# Nanobody mutations against a stress-response A/B barrel domain-containing protein

The target was a stress-response A/B barrel domain-containing protein.

Target sequence: MIKHIVMWKLKENDKDNDKFENAKTIKNKLESLNGVIPEIKYIEVGVNSEKFENNYDVVLVSEFDSFEDLDIYQKHPEHVKVGKFVKSVAEIRTAVDYEF

Starting nanobody, numbered sequentially rather than by an antibody scheme: QVQLVESGGGVVQPGRSLRLSCAASGFTFRDNQMGWYRQAPGKQRELVASIMPKSDYTFYADSVKGRFTISRDNSKNTMYLQMNSLKPEDTAVYYCAKIHPERGGRGENVWGQGTQVTVSS

Predicted complex (target, then binder):
Amino acid sequence: MIKHIVMWKLKENDKDNDKFENAKTIKNKLESLNGVIPEIKYIEVGVNSEKFENNYDVVLVSEFDSFEDLDIYQKHPEHVKVGKFVKSVAEIRTAVDYEF
Amino acid sequence: QVQLVESGGGVVQPGRSLRLSCAASGFTFRDNQMGWYRQAPGKQRELVASIMPKSDYTFYADSVKGRFTISRDNSKNTMYLQMNSLKPEDTAVYYCAKIHPERGGRGENVWGQGTQVTVSS
């Protein structure tokens, strides 16, 4: 199986951005793919606790049966739509993909 | 034991409405993502609509946007699908689902038995 882990640092608060609301929106959008994209075997999105200001803001933890299924997920039209929103509110993206 | 029981299906003319209900038991309903799927003859089961825990966020398949509305009543452990402006293409067995993920598990969706919706002249 494949573990797909992604973390984001979001754009800071200003008149056009609410970092906490954006983090919640990312959680809702990504987790809602769980009924849409059957290749997703596990999906959880965590929002960083407010008491840890220096951490990254959002984490995705997901699992797939294979790297082929991960690629299908990443290219899925509904995932691409979510990705556009995430790019619009994120500054930094890091990821680890591994077999387990 | 998780149980999901659908009701409200039937035979209707195009342009009419139906409301499906899903009675849920055996789990903490308000903490779980729920959805409506459908399967037409010879087709794969597809997601129609889903609703996140706490009922603020919904997803709809493009084919039903603007016509179908998913909702939930956590006090009754019941999910609904309001289906307006029904078309022959909406003819299918409709399934209620408890959508994973569950923490610590690689579970599959839990399905109800399904309710038939037939839209024909």

All structures and binding effects were computed, not measured.

## 1. H100S

The first mutant replaced His100, in the binder's CDR3 loop, with a small, polar serine. The starting design, which served as the first incumbent, could not be placed reliably on the target, so the histidine had no assignable contacts. Once H100S was made, the predicted interaction stayed about the same. The mutant's placement was equally uncertain, and the mutation was not kept.

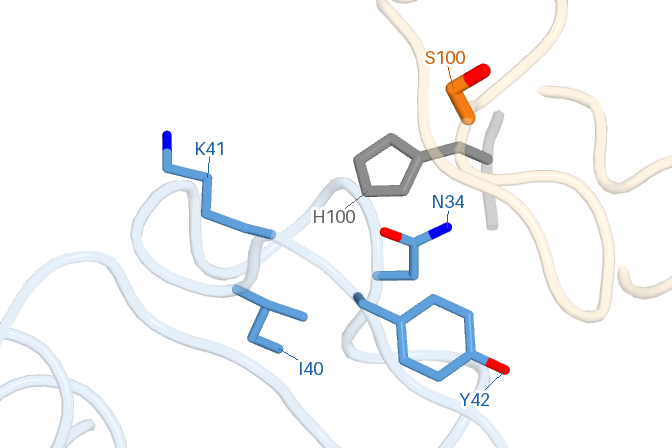
Close-up of H100S, with the old side chain in gray, the new one in orange, and target residues Asn34, Ile40, Lys41 and Tyr42 in blue. Dashes in these pictures mark polar contacts in a single prediction; the text follows the consensus of the predictions, so the two can differ.

## 2. Y57N

In the binder's CDR2, Y57N exchanged a large aromatic side chain for a short amide. What Tyr57 touched in the incumbent was unknown. The Y57N mutant was predicted to bind worse and was dropped. Losing aromatic surface may have mattered, but neither design had a dependable binding geometry to explain the result.

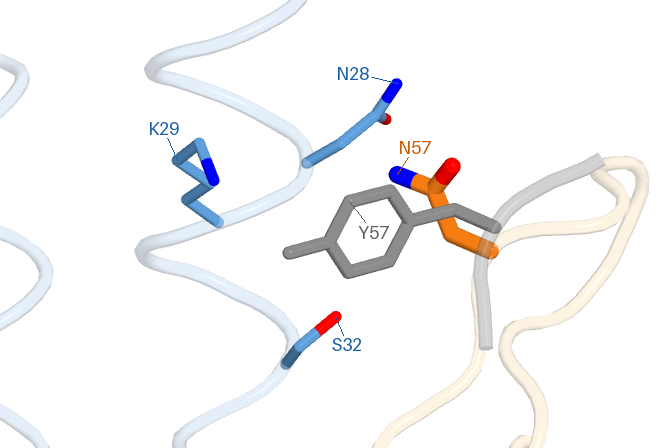
Close-up of Y57N with target residues Asn28, Lys29 and Ser32.

## 3. P101I

P101I put isoleucine in place of the binder's CDR3 Pro101, whose partners were likewise undefined. Predicted affinity after P101I stood far above that of the starting design, and this mutant became the incumbent.

The nanobody now had a credible position, with Ile101 resting against the target's strand residues Tyr42 and Ile43. A branched hydrophobic side chain plausibly suited that patch. Removing proline may also have freed the loop's backbone to adopt a better shape, and the one substitution could not separate these effects.

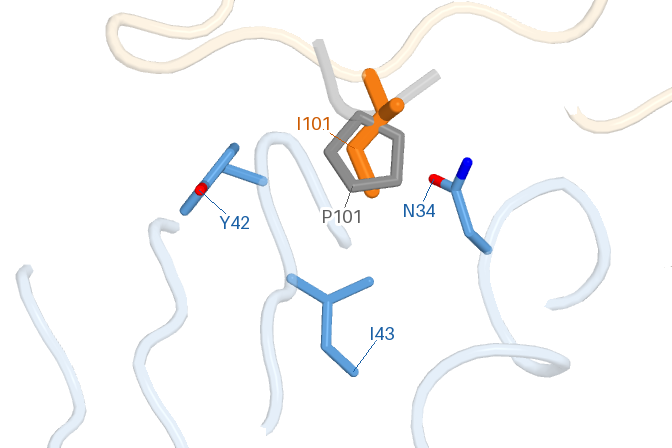
Close-up of P101I with target residues Asn34, Tyr42 and Ile43.

## 4. Y57R

Y57R introduced arginine at the binder's Tyr57, which in the new incumbent lay against the target's helix residues Asn28, Lys29 and Ser32. Here the mutation sharply lowered predicted binding and was rejected. No reliable arrangement of the complex remained. A flexible arginine probably replaced the flat ring poorly, and its positive charge may have been unwelcome beside the target's Lys29.

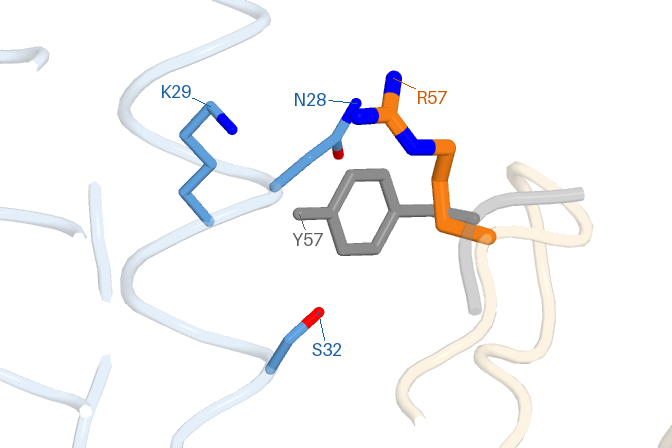
Close-up of Y57R with target residues Asn28, Lys29 and Ser32.

## 5. S55E

The binder's Ser55, in CDR2, only grazed the target's Asn28, and S55E gave it a longer, negatively charged side chain. Once this change was made, the modelled interaction was severely undermined, so serine stayed. The mutant could not be positioned with confidence. Light contact need not mean spare room, and glutamate may have been too large, or too costly to strip of water, beside the helix.

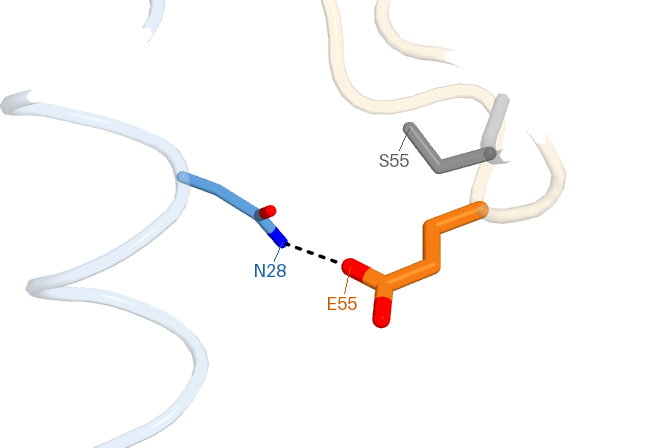
Close-up of S55E with target residue Asn28.

## 6. E102L

E102L made the binder's CDR3 Glu102 hydrophobic. The glutamate had only marginal contact with the target's Lys41 and Tyr42. The E102L mutant was discarded, with far worse predicted binding and no trustworthy placement.

Such slight contacts did not explain so large a loss. The carboxylate might have offered longer-range attraction to the target's Lys41, or helped maintain the loop's shape by favoring exposure to water.

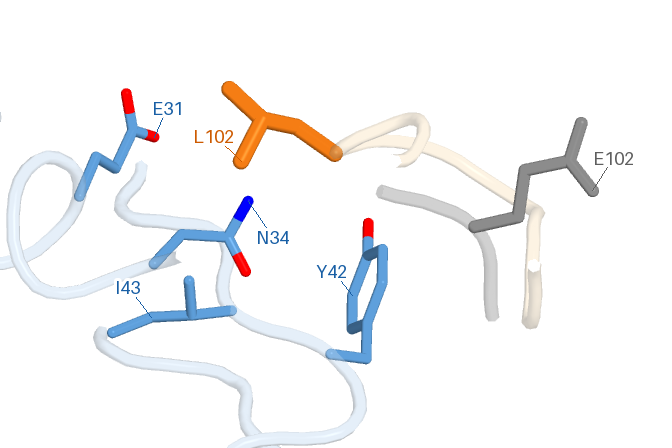
Close-up of E102L, laid onto the incumbent's pose, with target residues Glu31, Asn34, Tyr42 and Ile43.

## 7. F59I

The binder's CDR2 Phe59 sat against Val36 in a target loop and Glu78 in a target helix. F59I kept the position hydrophobic but removed the ring. Computed affinity after F59I fell far below the incumbent's, and phenylalanine was retained. The mutant had no convincing binding geometry. Hydrophobicity alone seemed insufficient, perhaps because the shorter isoleucine, branched near the backbone, could not span the same surface.

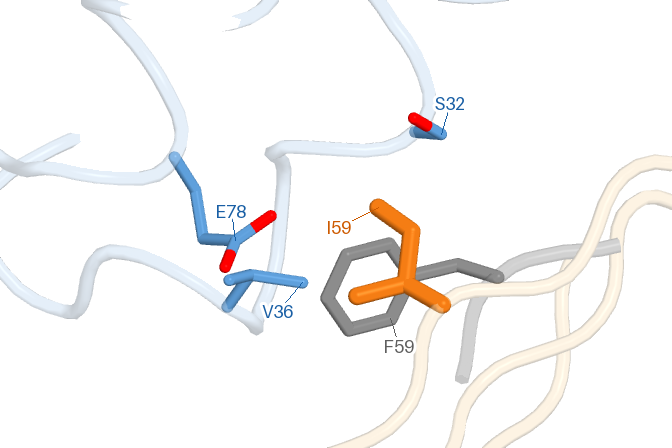
Close-up of F59I with target residues Ser32, Val36 and Glu78.

## 8. H100A

H100A trimmed the side chain of the binder's His100 to a methyl group. In the incumbent, this CDR3 residue made a backbone hydrogen bond to the target's Asn34. Here the mutation raised predicted binding, and it joined P101I in a new incumbent.

Ala100 made the same backbone bond, so the contacts did not account for the gain. A smaller residue may have let the loop settle more easily. Serine, also small, had made no clear difference, but it was tested before Ile101 was present.

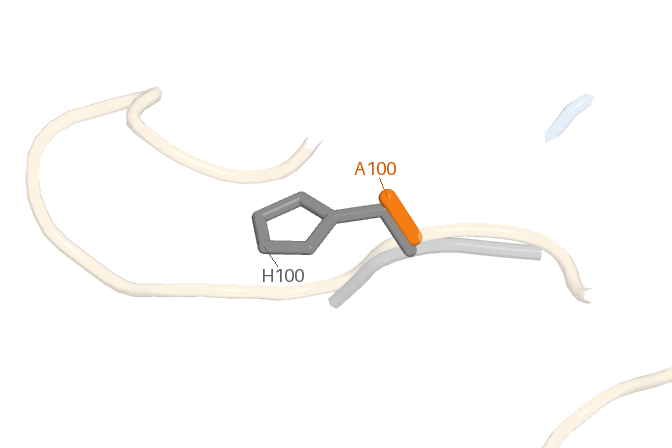
Close-up of H100A, with no target residue near enough to be drawn.

## 9. M52Y

M52Y placed a tyrosine at the binder's CDR2 Met52, which leaned on the target's helix residues Glu31 and Ser32. Once M52Y was made, the predicted interaction was greatly weakened, and the incumbent stood. The nanobody no longer had a well-defined place on the target. A wide, rigid ring may have crowded a space that accommodated a slimmer aliphatic chain.

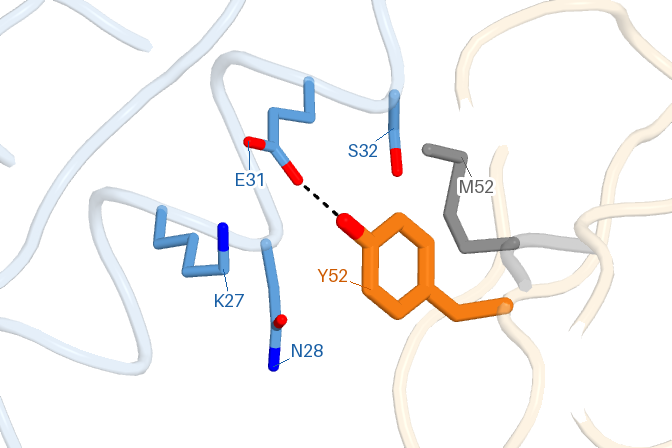
Close-up of M52Y with target residues Lys27, Asn28, Glu31 and Ser32.

## 10. F59M

F59M substituted a flexible methionine for the binder's Phe59, the ring touching the target's Val36 and Glu78. The F59M mutant was expected to bind worse and was set aside. Met59 still reached both target residues, which suggested that the quality of packing mattered as well as reach. A thin, mobile chain probably covered this surface less well than a flat ring.

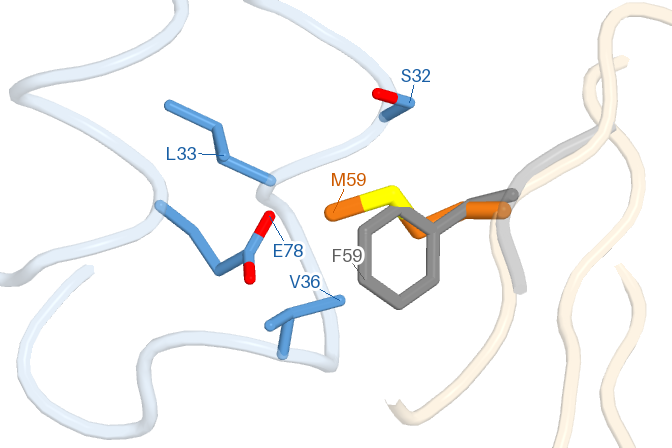
Close-up of F59M with target residues Ser32, Leu33, Val36 and Glu78.

## 11. R103Y

R103Y replaced the binder's CDR3 Arg103 with tyrosine. The arginine lay against the target's Tyr42, hydrogen-bonded to it, and formed a salt bridge with the target's Glu44. Modelled affinity after R103Y stood far below the incumbent's, and the mutation was not carried forward.

The resulting complex was too uncertain for contacts to be assigned. Tyrosine could not supply the salt bridge, and its stiff ring may also have fitted badly where a flexible chain had lain along the strand.

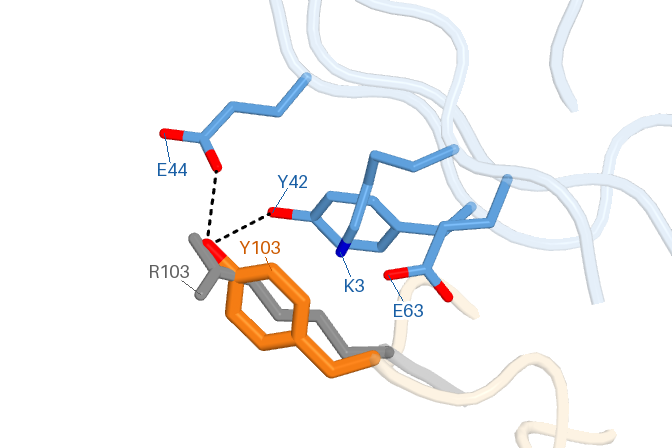
Close-up of R103Y with target residues Lys3, Tyr42, Glu44 and Glu63.

## 12. M52L

M52L exchanged the binder's Met52, still against the target's Glu31 and Ser32, for a branched residue of similar volume. Here the change improved predicted binding, and the incumbent now carried M52L, H100A and P101I.

Leu52 kept the contact with Glu31 and touched the target's Asn28 in place of Ser32. Compact and less flexible than methionine, leucine probably fitted this stretch of helix more snugly, without the bulk of tyrosine.

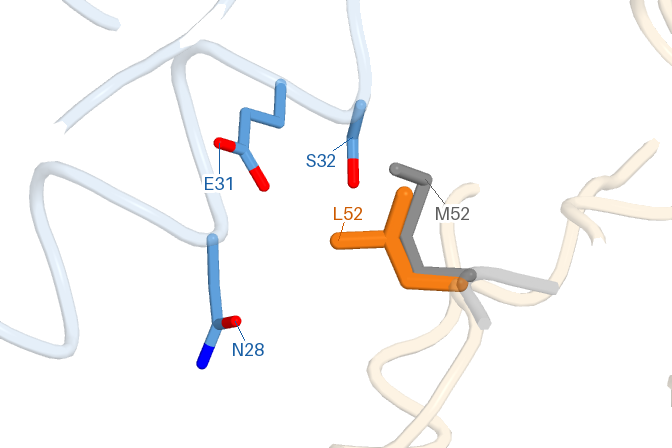
Close-up of M52L with target residues Asn28, Glu31 and Ser32.

## 13. F59Y

F59Y added a hydroxyl to the ring of the binder's Phe59, which remained in contact with the target's Val36 and Glu78. The F59Y mutant showed no clear gain or loss in predicted binding, so the incumbent was unchanged. Tyr59 touched the same residues and gained no hydrogen bond to the target. Alongside the isoleucine and methionine results, this pointed to the aromatic ring as the useful feature.

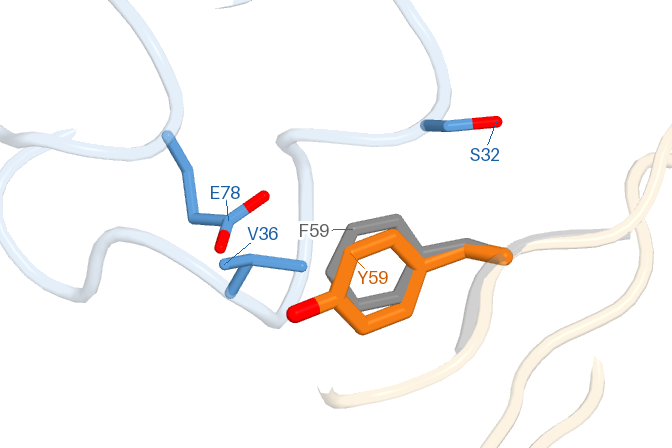
Close-up of F59Y with target residues Ser32, Val36 and Glu78.

## 14. Y57N

Y57N was made again, this time in a binder whose Tyr57 lay across the target's Asn28, Lys29 and Ser32. Predicted affinity after Y57N was far below the incumbent's, and tyrosine was kept.

Asn57 touched Asn28 and hydrogen-bonded to it, but no longer reached Lys29 or Ser32. The binder's Ser55 also lost the hydrogen bond it made to Asn28 in this incumbent. The new polar bond apparently could not repay the loss of broad packing and the disturbance to a neighbor.

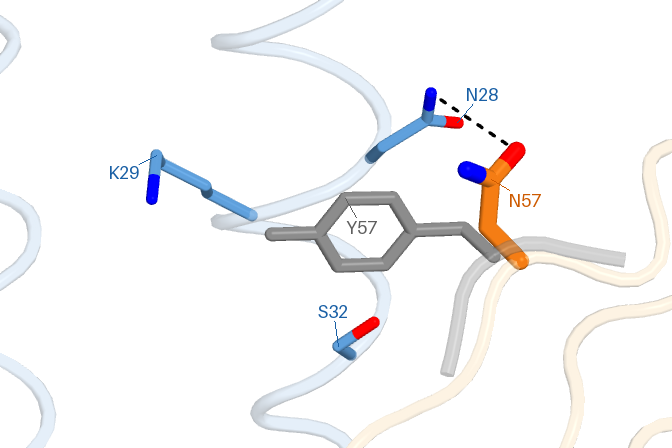
Close-up of Y57N with target residues Asn28, Lys29 and Ser32.

## 15. R103E

R103E reversed the charge of the binder's Arg103, the partner of the target's Tyr42 and Glu44. Here the mutation lowered computed binding and was not adopted.

Glu103 still rested on Tyr42, but the hydrogen bond and salt bridge were gone, which probably explained the decline. The penalty was milder than for neutral tyrosine, though against a different incumbent. That hinted that a flexible chain able to pack here had value apart from its charge.

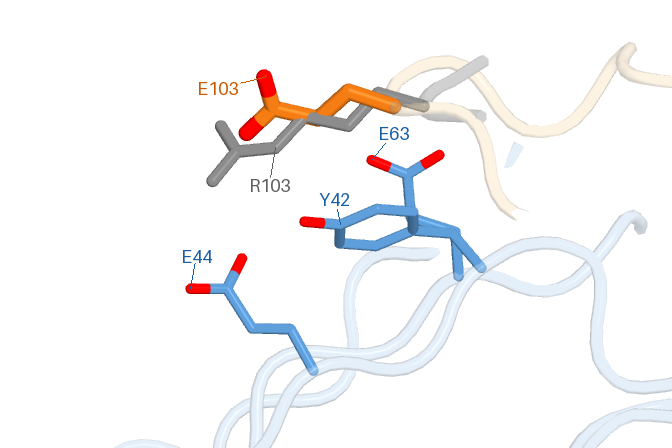
Close-up of R103E with target residues Tyr42, Glu44 and Glu63.

## 16. Q33Y

Q33Y put tyrosine at the binder's Gln33, a CDR1 residue that hydrogen-bonded to both the backbone and the side chain of the target's loop residue Asn34. Once Q33Y was made, the predicted interaction was heavily weakened, and glutamine stayed.

The mutant lacked a reliable bound arrangement. Glutamine's amide could donate and accept hydrogen bonds through separate atoms, a geometry that a hydroxyl on a bulky ring was unlikely to reproduce.

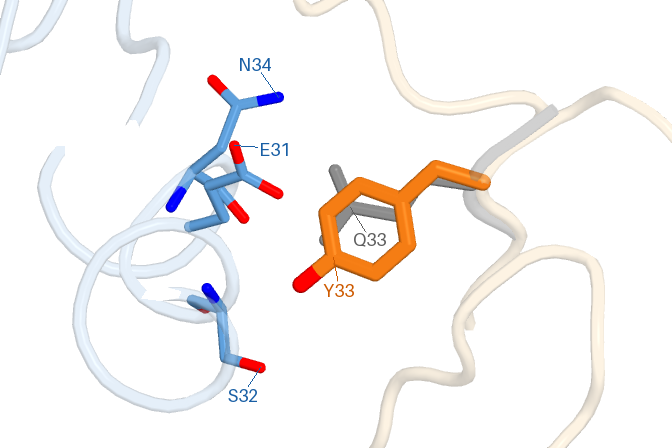
Close-up of Q33Y, laid onto the incumbent's pose, with target residues Glu31, Ser32 and Asn34.

## 17. Y57V

Y57V placed a small hydrophobic residue where the binder's Tyr57 covered the target's Asn28, Lys29 and Ser32. The Y57V mutant was predicted to bind far worse and was dropped.

Val57 reached only Asn28, and the binder's Ser55 again lost its hydrogen bond to that residue. Charged, polar and hydrophobic replacements had all fared poorly, suggesting that this helix face called for the breadth and flatness of the tyrosine ring.

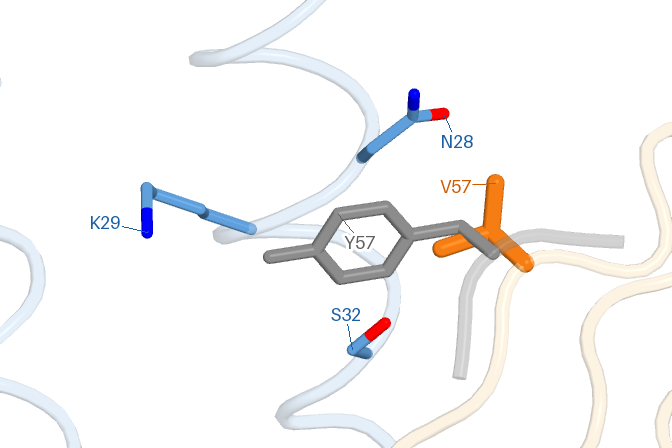
Close-up of Y57V with target residues Asn28, Lys29 and Ser32.

## The final design

The best design overall was mutant 12, carrying M52L, H100A and P101I. Its predicted binding was far better than that of the start, although confidence in the modelled interface was only moderate.

Final sequence: QVQLVESGGGVVQPGRSLRLSCAASGFTFRDNQMGWYRQAPGKQRELVASILPKSDYTFYADSVKGRFTISRDNSKNTMYLQMNSLKPEDTAVYYCAKIAIERGGRGENVWGQGTQVTVSS

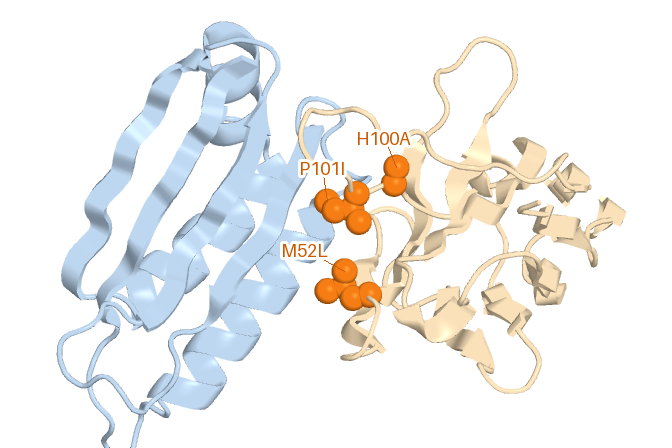
The whole final complex, with the target in pale blue, the binder in pale orange, and side chains that differ from the start as orange spheres.

## What the predictions favored

Against the target's strands, the predictions favored a CDR3 with hydrophobic Ile101 on Tyr42 and Ile43, and long, positive Arg103 engaging Tyr42 and Glu44. The binder's Gly104 added a backbone hydrogen bond to the target's Glu63, but was never varied.

Around the target's Asn34, they favored the amide of the binder's Gln33 and a small Ala100 bonding through its backbone. Along the target's helix from Asn28 to Ser32, they preferred a CDR2 with compact, aliphatic Leu52, small, polar Ser55 and broad, aromatic Tyr57. Binder position 59 did best with a ring, either phenylalanine or tyrosine, over the target's Val36 and Glu78.

Other modelled contacts went untested. The binder's Ile99 and Leu47 touched the target's Asn34 and Val36 respectively, and its Tyr37 hydrogen-bonded to the backbone of the target's Gly35. Its Asp62 formed a salt bridge with the target's Lys81 while sitting near the like-charged Glu78.

In the binder, the predictions argued against proline at 101, removing the rings at 57 or 59, introducing bulky tyrosine at 33 or 52, and giving up arginine at 103. They also strongly disfavored glutamate at 55 and leucine at 102, even though the residues being replaced had made only light contact with the target.